# Fitting a nanobody to a cold-shock protein

How does a binder hold on to a surface that offers mostly charged, polar and small side chains? Our target was a cold-shock protein from Myxococcota, and the site in question combined a strand rich in glutamate with a nearby loop carrying lysines. Such groups are comfortable in water, so a binder has to compensate them for any water it displaces.

The target sequence was: MSNKFTGTVRHNDLEGGFLELVTDSGDVYRLSGAKPKVGQRVRVTGRVERGGFGIHMSGPALEVESIETL

The starting nanobody was: QVQLVESGGGLVQAGGSLRLSCAASGRNPSLDTTAWFRQAPGKEREFVAAVSTEDWELYADSVKGRFTISRDNAKNTVFLQMNSLKPEDTAVYYCAANDRGILTRNPDEYKYWGQGTQVTVSS

Here is the predicted structure of the unmutated complex.
Amino acid sequence: MSNKFTGTVRHNDLEGGFLELVTDSGDVYRLSGAKPKVGQRVRVTGRVERGGFGIHMSGPALEVESIETL
Amino acid sequence: QVQLVESGGGLVQAGGSLRLSCAASGRNPSLDTTAWFRQAPGKEREFVAAVSTEDWELYADSVKGRFTISRDNAKNTVFLQMNSLKPEDTAVYYCAANDRGILTRNPDEYKYWGQGTQVTVSS
């Protein structure tokens, strides 16, 4: 089930670096499938996956179906 | 009016490589997103990869790590480098584009389509 998420892209330095979406509500998702620029405000349509929650990950993954800059 | 022309298809053995090209032409083309889709006989068209003018990339899970999409801004050309090809990659590959800033797996969001190029991967 795909859902819409609006927020800002930030970089996380863990595990060699990856991008996160910090949503307007403050939730944090690891972005998968797309590499937007840090600091861009975006709307993402995607599927949330449970990915190693509570291990070496900062939160659930968001597999991008669509992404656009706001 | 934008025209997309694919090239680089052909016959290759499993494990081999091909590089597809998608050239955009037309009066004042203003394309923000370009994608590759493919369709095998008897199957639905499926998303392969997409790239934006900001070099954002999106890949189908089935091709991650094997295919690379890229752009040459100077030539209005998008490439699909296909490595480690498998027989299940056999399909007609279509280039698609839109003039919106949305990078998406959804084919309905792409306004312009090429005619396709055949890729055949033999065992």
């Amino acid at each position: 089930m795909s859902n819409k998420f609006t927020g800002t892209v930030r970089h996380n330095d863990l595990e060699g670096g990856f991008l996160e979406l910090v949503t307007d509500s403050g939730d944090v998702y690891r972005l998968s499938g797309a590499k937007p620029k840090v600091g861009q405000r975006v709307r993402v349509t995607g599927r949330v996956e449970r990915g190693g929650f509570g291990i070496h990950m900062s939160g659930p993954a968001l597999e991008v179906e669509s992404i656009e800059t706001l | 009016q934008v025209q997309l022309v694919e090239s680089g298809g052909g016959l290759v053995q499993a494990g081999g490589s091909l590089r597809l090209s998608c050239a955009a032409s037309g009066r004042n083309p203003s394309l923000d997103t370009t994608a590759w889709f493919r369709q095998a006989p008897g199957k639905e068209r499926e998303f392969v990869a997409a790239v934006s003018t900001e070099d954002w990339e999106l890949y189908a899970d089935s091709v991650k790590g094997r295919f690379t999409i890229s752009r040459d801004n100077a030539k209005n050309t998008v490439f699909l480098q296909m490595n480690s090809l498998k027989p299940e990659d056999t399909a007609v590959y279509y280039c698609a584009a839109n003039d919106r800033g949305i990078l998406t797996r959804n084919p309905d969001e792409y306004k312009y389509w090429g005619q396709g190029t055949q890729v055949t991967v033999s065992s």

Residues are numbered sequentially along each chain, not by an antibody scheme. Every structure and every effect on binding described here came from a computer prediction, and none from an experiment.

A script chose the mutations, and each design was built on the best one so far, which we will call the baseline. Mutations always refer to the nanobody. The starting sequence had no reliably predicted binding position, so we began without any contacts we could trust.

## The CDR2 and CDR3 loops

We started with L58Y/L103Q, which put an aromatic ring in CDR2 and a polar amide in CDR3, replacing leucines with no known partners. The calculation disfavored it. The nanobody still had no dependable placement, and we could not tell which mutation was responsible.

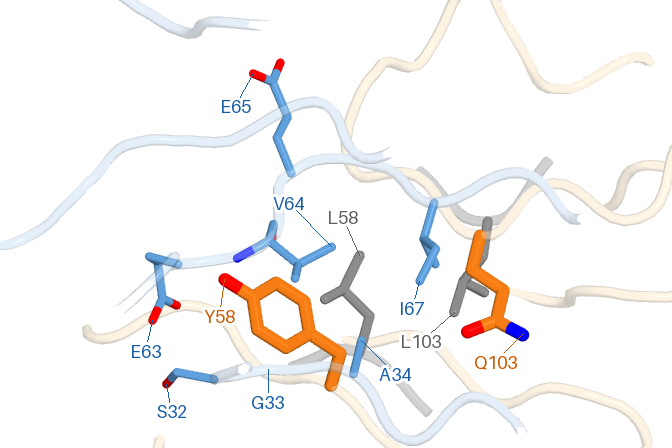
L58Y/L103Q is shown with target residues including G33, A34 and V64, with old side chains in gray, new ones in orange and the target's in blue. Only one of the repeated predictions is pictured each time, with dashes for its possible hydrogen bonds; the text counts only contacts that most of the models share.

I102Y/L103Y turned neighboring aliphatic residues in CDR3, neither with an established contact, into tyrosines. Predicted affinity was lower. The rings may have been too bulky, but the complex remained too uncertain to show a clash.

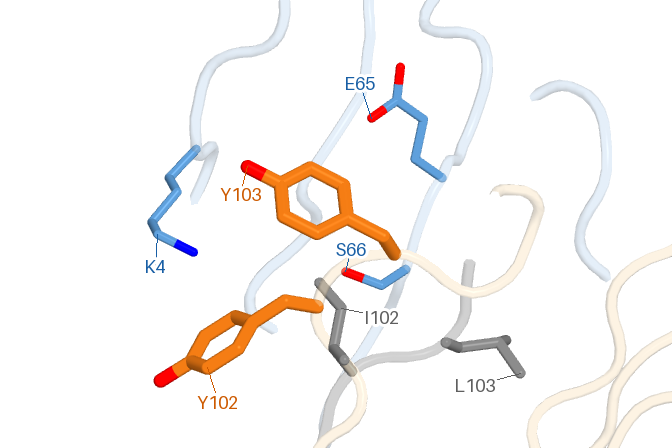
I102Y/L103Y appears with target K4, E65 and S66, the old binder superimposed on the new pose.

I102T kept the branched shape of that isoleucine while making it smaller and more polar. This was expected to reduce affinity. No trustworthy contacts emerged, although a lone mutation did let us infer that the position preferred the larger, nonpolar group.

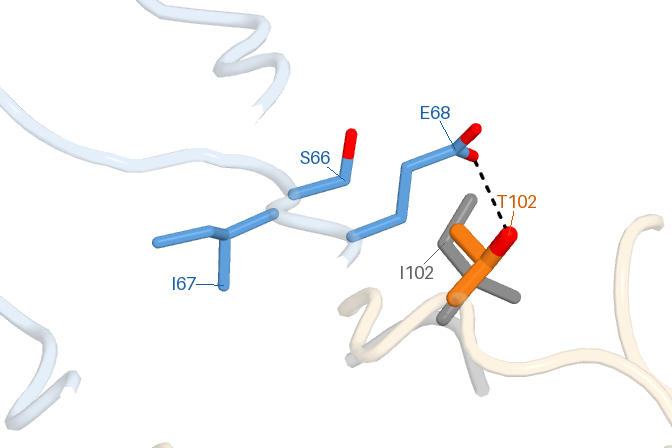
I102T is drawn with target S66, I67 and E68.

Farther along CDR3, T104H/R105F placed rings where a threonine and an arginine had been, again with no partners assigned. The pair was disfavored by the calculation. Size, shape and charge had all changed together, and the unsettled structure could not separate them.

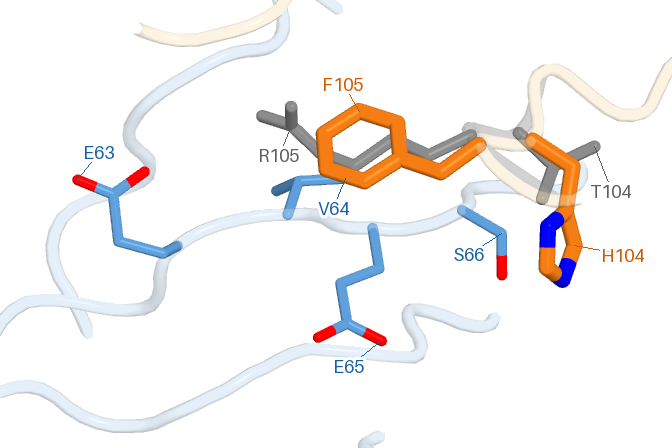
T104H/R105F is shown beside target residues E63 through S66.

T104Q changed only the threonine, offering a longer polar side chain. Predicted affinity fell, and the binding position stayed unclear. Threonine branches at its beta carbon, which suits an extended backbone, so losing that branch may have mattered.

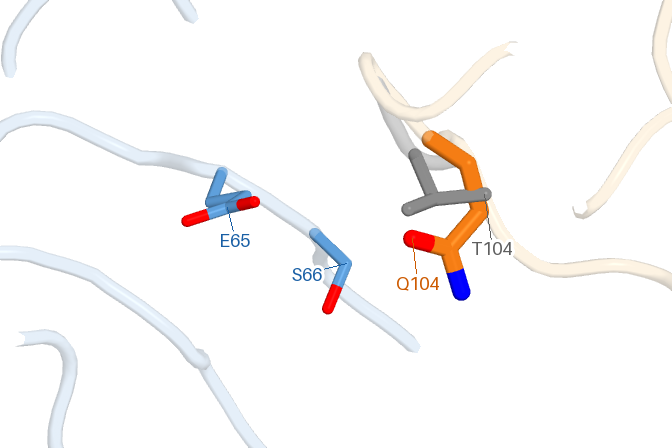
T104Q appears with target E65 and S66.

L58I/R105N moved the branch point of the CDR2 leucine and replaced the CDR3 arginine with a short, neutral amide. The calculation disfavored this combination. There were no reliable contacts, before or after, to explain why.

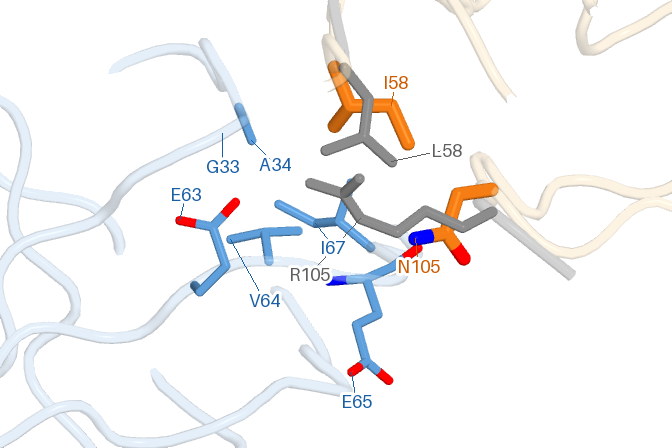
L58I/R105N is drawn with target residues including G33, V64 and E65.

G101L added a hydrophobic side chain at a flexible CDR3 glycine that had no defined partner. Predicted affinity was essentially unchanged. The leucine seemed to be tolerated, but it did not settle the nanobody onto the target.

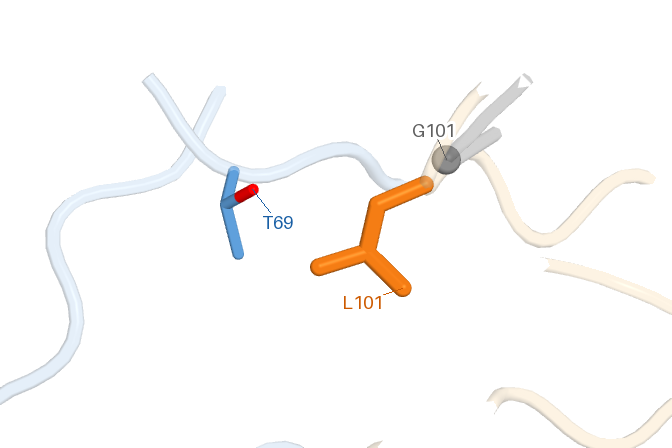
G101L is shown with target T69.

In CDR2, L58A/Y59I trimmed the leucine to a methyl group and exchanged the adjacent tyrosine, also unplaced, for isoleucine. The calculation had no real preference between this and the baseline. With both complexes uncertain, the tie told us little about either residue.

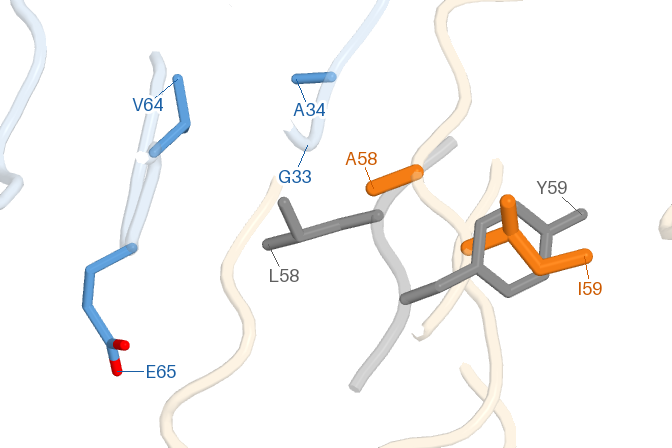
L58A/Y59I appears with target G33, A34, V64 and E65.

L58I/I102V was conservative, pairing an isomer of leucine in CDR2 with the loss of one methyl group in CDR3. It was expected to reduce affinity. Position 102 had been shortened once more, but the accompanying mutation and the lack of a firm structure left the cause open.

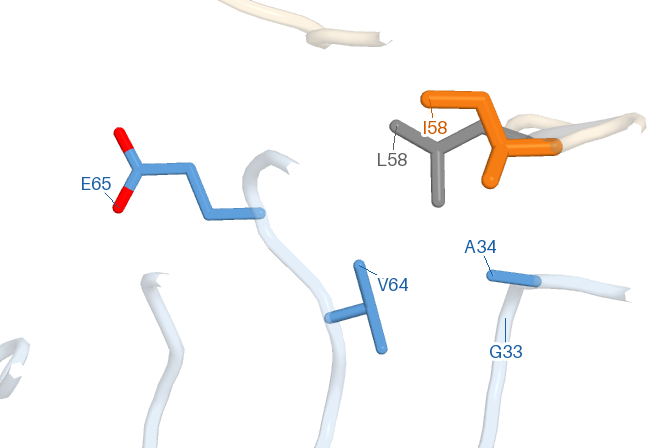
L58I is drawn with target G33, A34, V64 and E65.

L103S/T104A shrank adjacent CDR3 residues whose partners were still unknown. Predicted affinity dropped. Giving up nonpolar surface and a beta branch could each have hurt, though no credible arrangement emerged to support either idea.

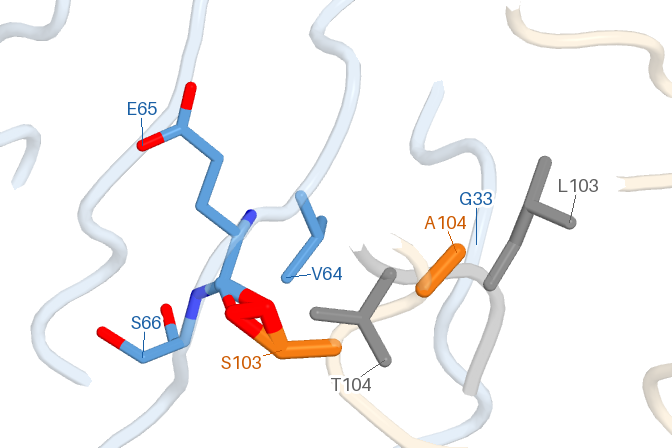
L103S/T104A is shown with target G33, V64, E65 and S66, the old binder overlaid on the new pose.

L58G/T104I removed the CDR2 side chain altogether and made the CDR3 threonine hydrophobic while keeping its branch. The calculation again preferred the baseline. No contacts could be assigned, and the effect of the isoleucine could not be separated from that of the glycine.

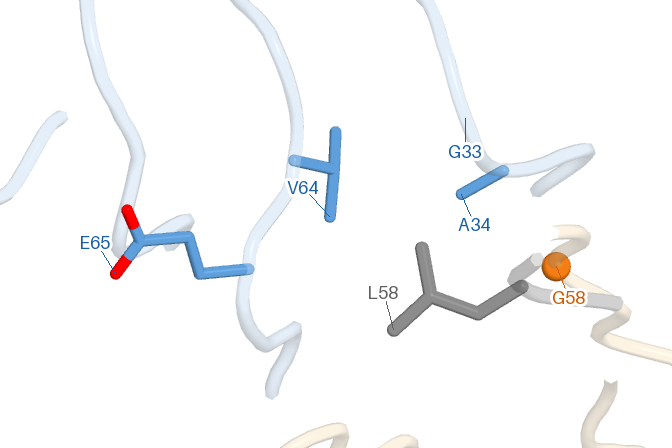
L58G appears with target G33, A34, V64 and E65.

Then came L58I alone, changing the shape of the unplaced leucine without changing its size. It was disfavored by the calculation. The structure offered no explanation, but this mutation could have accounted for some of the loss in the earlier pairs that contained it.

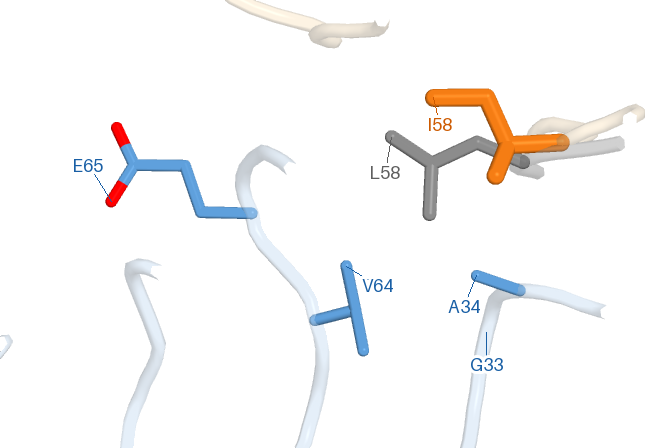
L58I is shown beside target G33, A34, V64 and E65.

R105I replaced the long, positive CDR3 arginine, which had no established contact, with a compact hydrophobic residue. Predicted affinity was higher, and this design became the baseline. We now had a credible complex, in which the backbone of I105 hydrogen-bonded to the backbone of target E65 and the residue also rested against that glutamate.

Arginine might have seemed the natural partner for an acidic strand. But isoleucine favors the extended conformation needed for backbone pairing, and it can cover the nonpolar stem of a glutamate, which probably helped here. Phenylalanine and asparagine lack its beta branch, although both had been tried only alongside other mutations.

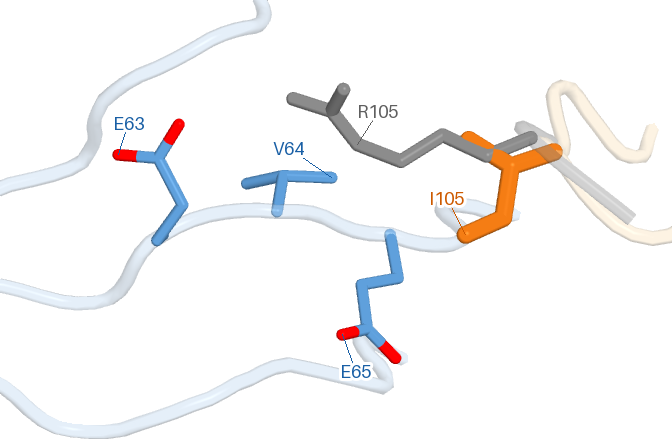
R105I is drawn with target E63, V64 and E65.

## The target loop and the end of the strand

With I105 in place, E54K/L58I altered CDR2. Nanobody E54 had hydrogen-bonded to target Q40, while L58 had nestled against target G33 and V64. The pair was expected to reduce affinity, and the prediction lost its well-defined binding position. Lysine cannot accept a hydrogen bond as glutamate does, and it may have been repelled by the target's lysines. However, L58I had already been disfavored alone, so we could not blame the charge reversal.

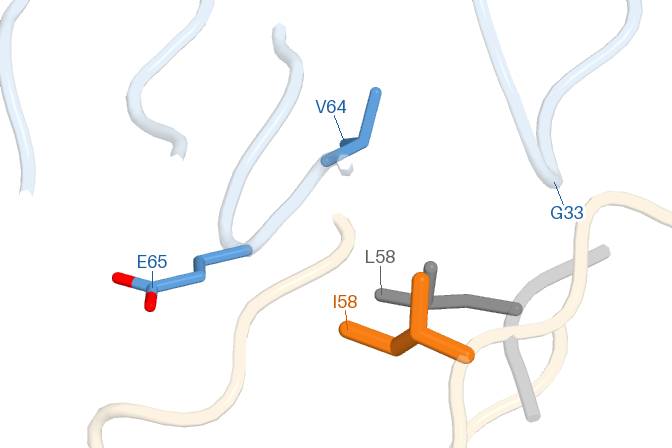
L58I appears with target G33, V64 and E65.

W56V/G101L changed both loops. In CDR2, the large ring of W56 had lain against target K35, P36, Q40 and I67. In CDR3, G101 had only grazed target I67, E68 and T69. Predicted affinity was far higher, and we carried both mutations forward in the new baseline.

V56 kept the nonpolar contacts with target P36 and I67, while L101 leaned on target T69 and formed a backbone hydrogen bond with it. The rest of CDR2 engaged more fully too. Nanobody E57 and Y59 gained backbone hydrogen bonds to target K35 and G33, respectively, and L58 reached target A34. Meanwhile, nanobody K64 lost its salt bridge to target E63, and nanobody T104 lost its hydrogen bond to target S66.

A plausible reading was that the smaller valine let CDR2 approach the target loop, while leucine extended the pairing along the strand. We could not credit either alone, since W56V was never isolated and G101L had been tested singly only before R105I.

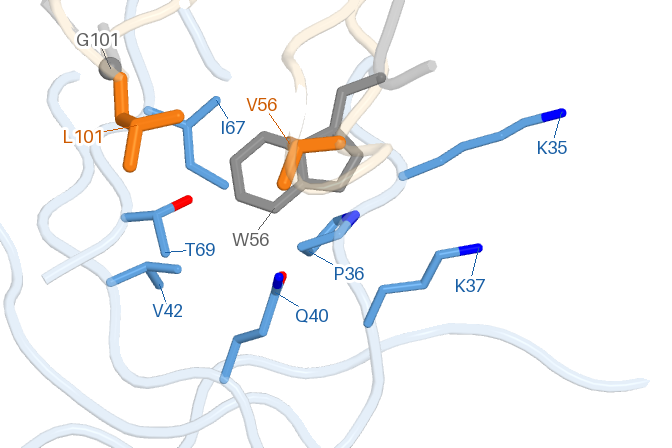
W56V/G101L is shown with target residues including K35, P36, Q40, I67 and T69.

## The rim of the interface

D32K/E54L reversed a charge in CDR1 and removed one in CDR2. Nanobody D32 had no lasting contact with the target, and E54 by now only brushed target K37, Q40 and T69. Predicted affinity stayed about level, so the baseline stood. K32 found no partner, L54 settled against target T69, and L58 lost contact with target G33. These changes may have been too peripheral to matter.

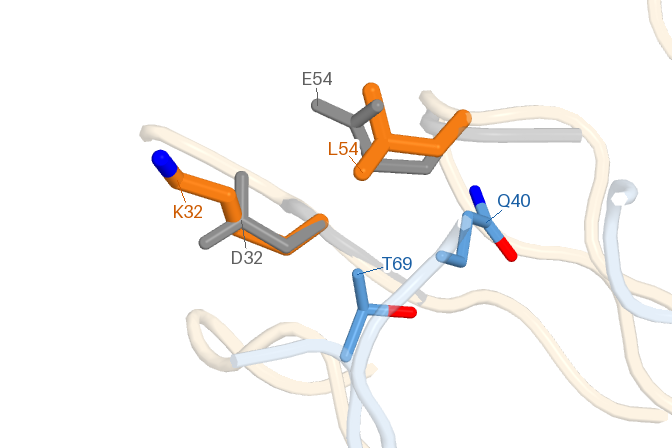
D32K/E54L is drawn with target Q40 and T69.

E54L by itself tested that same loosely engaged glutamate. The calculation neither favored nor disfavored it. Leucine again met target T69, this time with no contact lost elsewhere. Since L101 already lay against that threonine, further coverage perhaps added little.

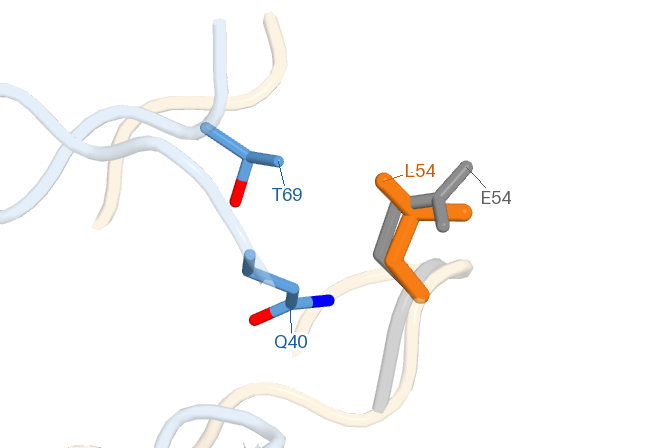
E54L appears beside target Q40 and T69.

N98D introduced a negative charge at a CDR3 asparagine that made no consistent contact with the target. It was expected to leave affinity much as it was. D98 also stayed out of contact, but the salt bridge between nanobody R100 and target E68 disappeared. That bridge therefore seemed to contribute little, as is common for charge pairs exposed to water.

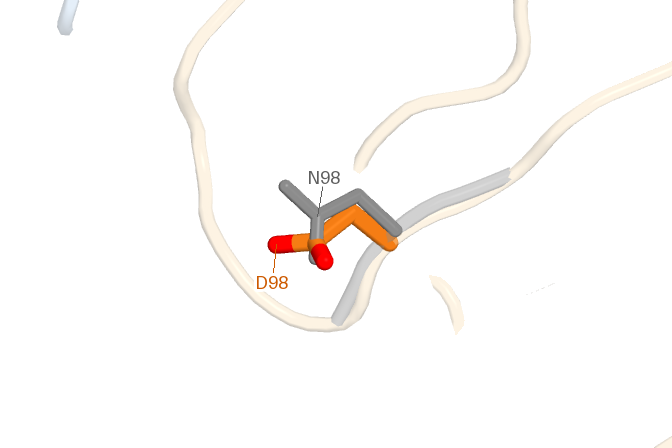
N98D is shown with no target residue near enough to be drawn.

T33A/E54L combined the leucine substitution at the rim with the trimming of a CDR1 threonine that had no stable partner. Predicted affinity hardly moved, and neither mutation was kept. A33 remained unengaged, L54 touched target T69, and L58 again slipped off target G33. As before, the changes seemed to spare the contacts that mattered most.

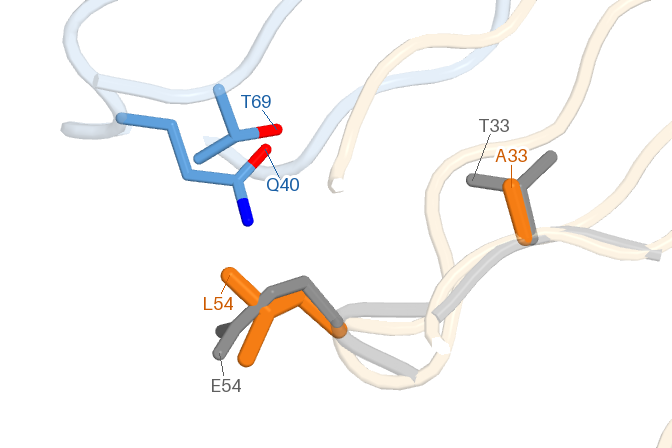
T33A/E54L is drawn with target Q40 and T69.

## The whole interface

The best design overall was W56V/G101L/R105I. Its predicted affinity was far higher than that of the starting nanobody, and its interface was modelled with confidence.

Its sequence was: QVQLVESGGGLVQAGGSLRLSCAASGRNPSLDTTAWFRQAPGKEREFVAAVSTEDVELYADSVKGRFTISRDNAKNTVFLQMNSLKPEDTAVYYCAANDRLILTINPDEYKYWGQGTQVTVSS

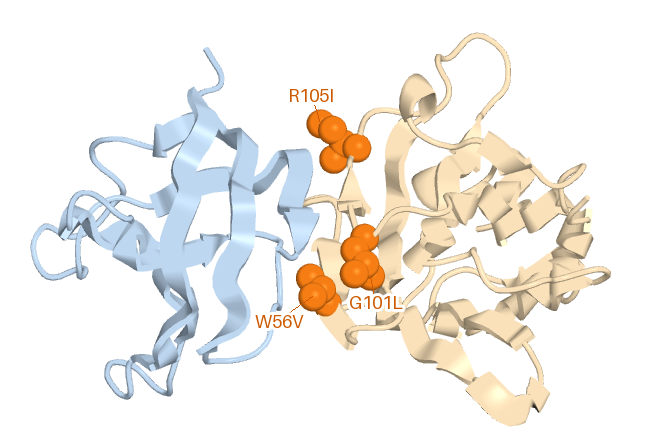
The whole final complex shows the target in pale blue and the nanobody in pale orange, with the mutated side chains as orange spheres.

So what did this target want? Above all, the predictions favored backbone pairing supported by aliphatic side chains. In CDR3, L101, L103 and I105 hydrogen-bonded through their backbones to target T69, I67 and E65, respectively, and each also packed against its partner. Between them, I102 rested on target E68 and T104 on target S66. Isoleucine at 105 was the one individually demonstrated gain, and the calculation preferred isoleucine to threonine at 102 and threonine to glutamine at 104.

In CDR2, the favored design had a compact valine at 56 against target P36 and I67, and a leucine at 58 against target G33, A34 and V64. Nanobody E57 and Y59 paired with the backbone of the target loop, with Y59 also lying against target K35. From the framework, K64 hydrogen-bonded to target S32, while D61 sat near the like charge of target E63, a possible liability that went untested.

The predictions argued against isoleucine at 58 and against designs that put rings or small polar residues into positions 102 to 105, though most of that evidence came from paired mutations in uncertain complexes. Changes at 32, 33, 54 and 98 brought no gain. Despite the site's many charges, the calculation favored a nanobody that matched its exposed backbone and covered the neighboring surface with modestly sized, mostly nonpolar side chains.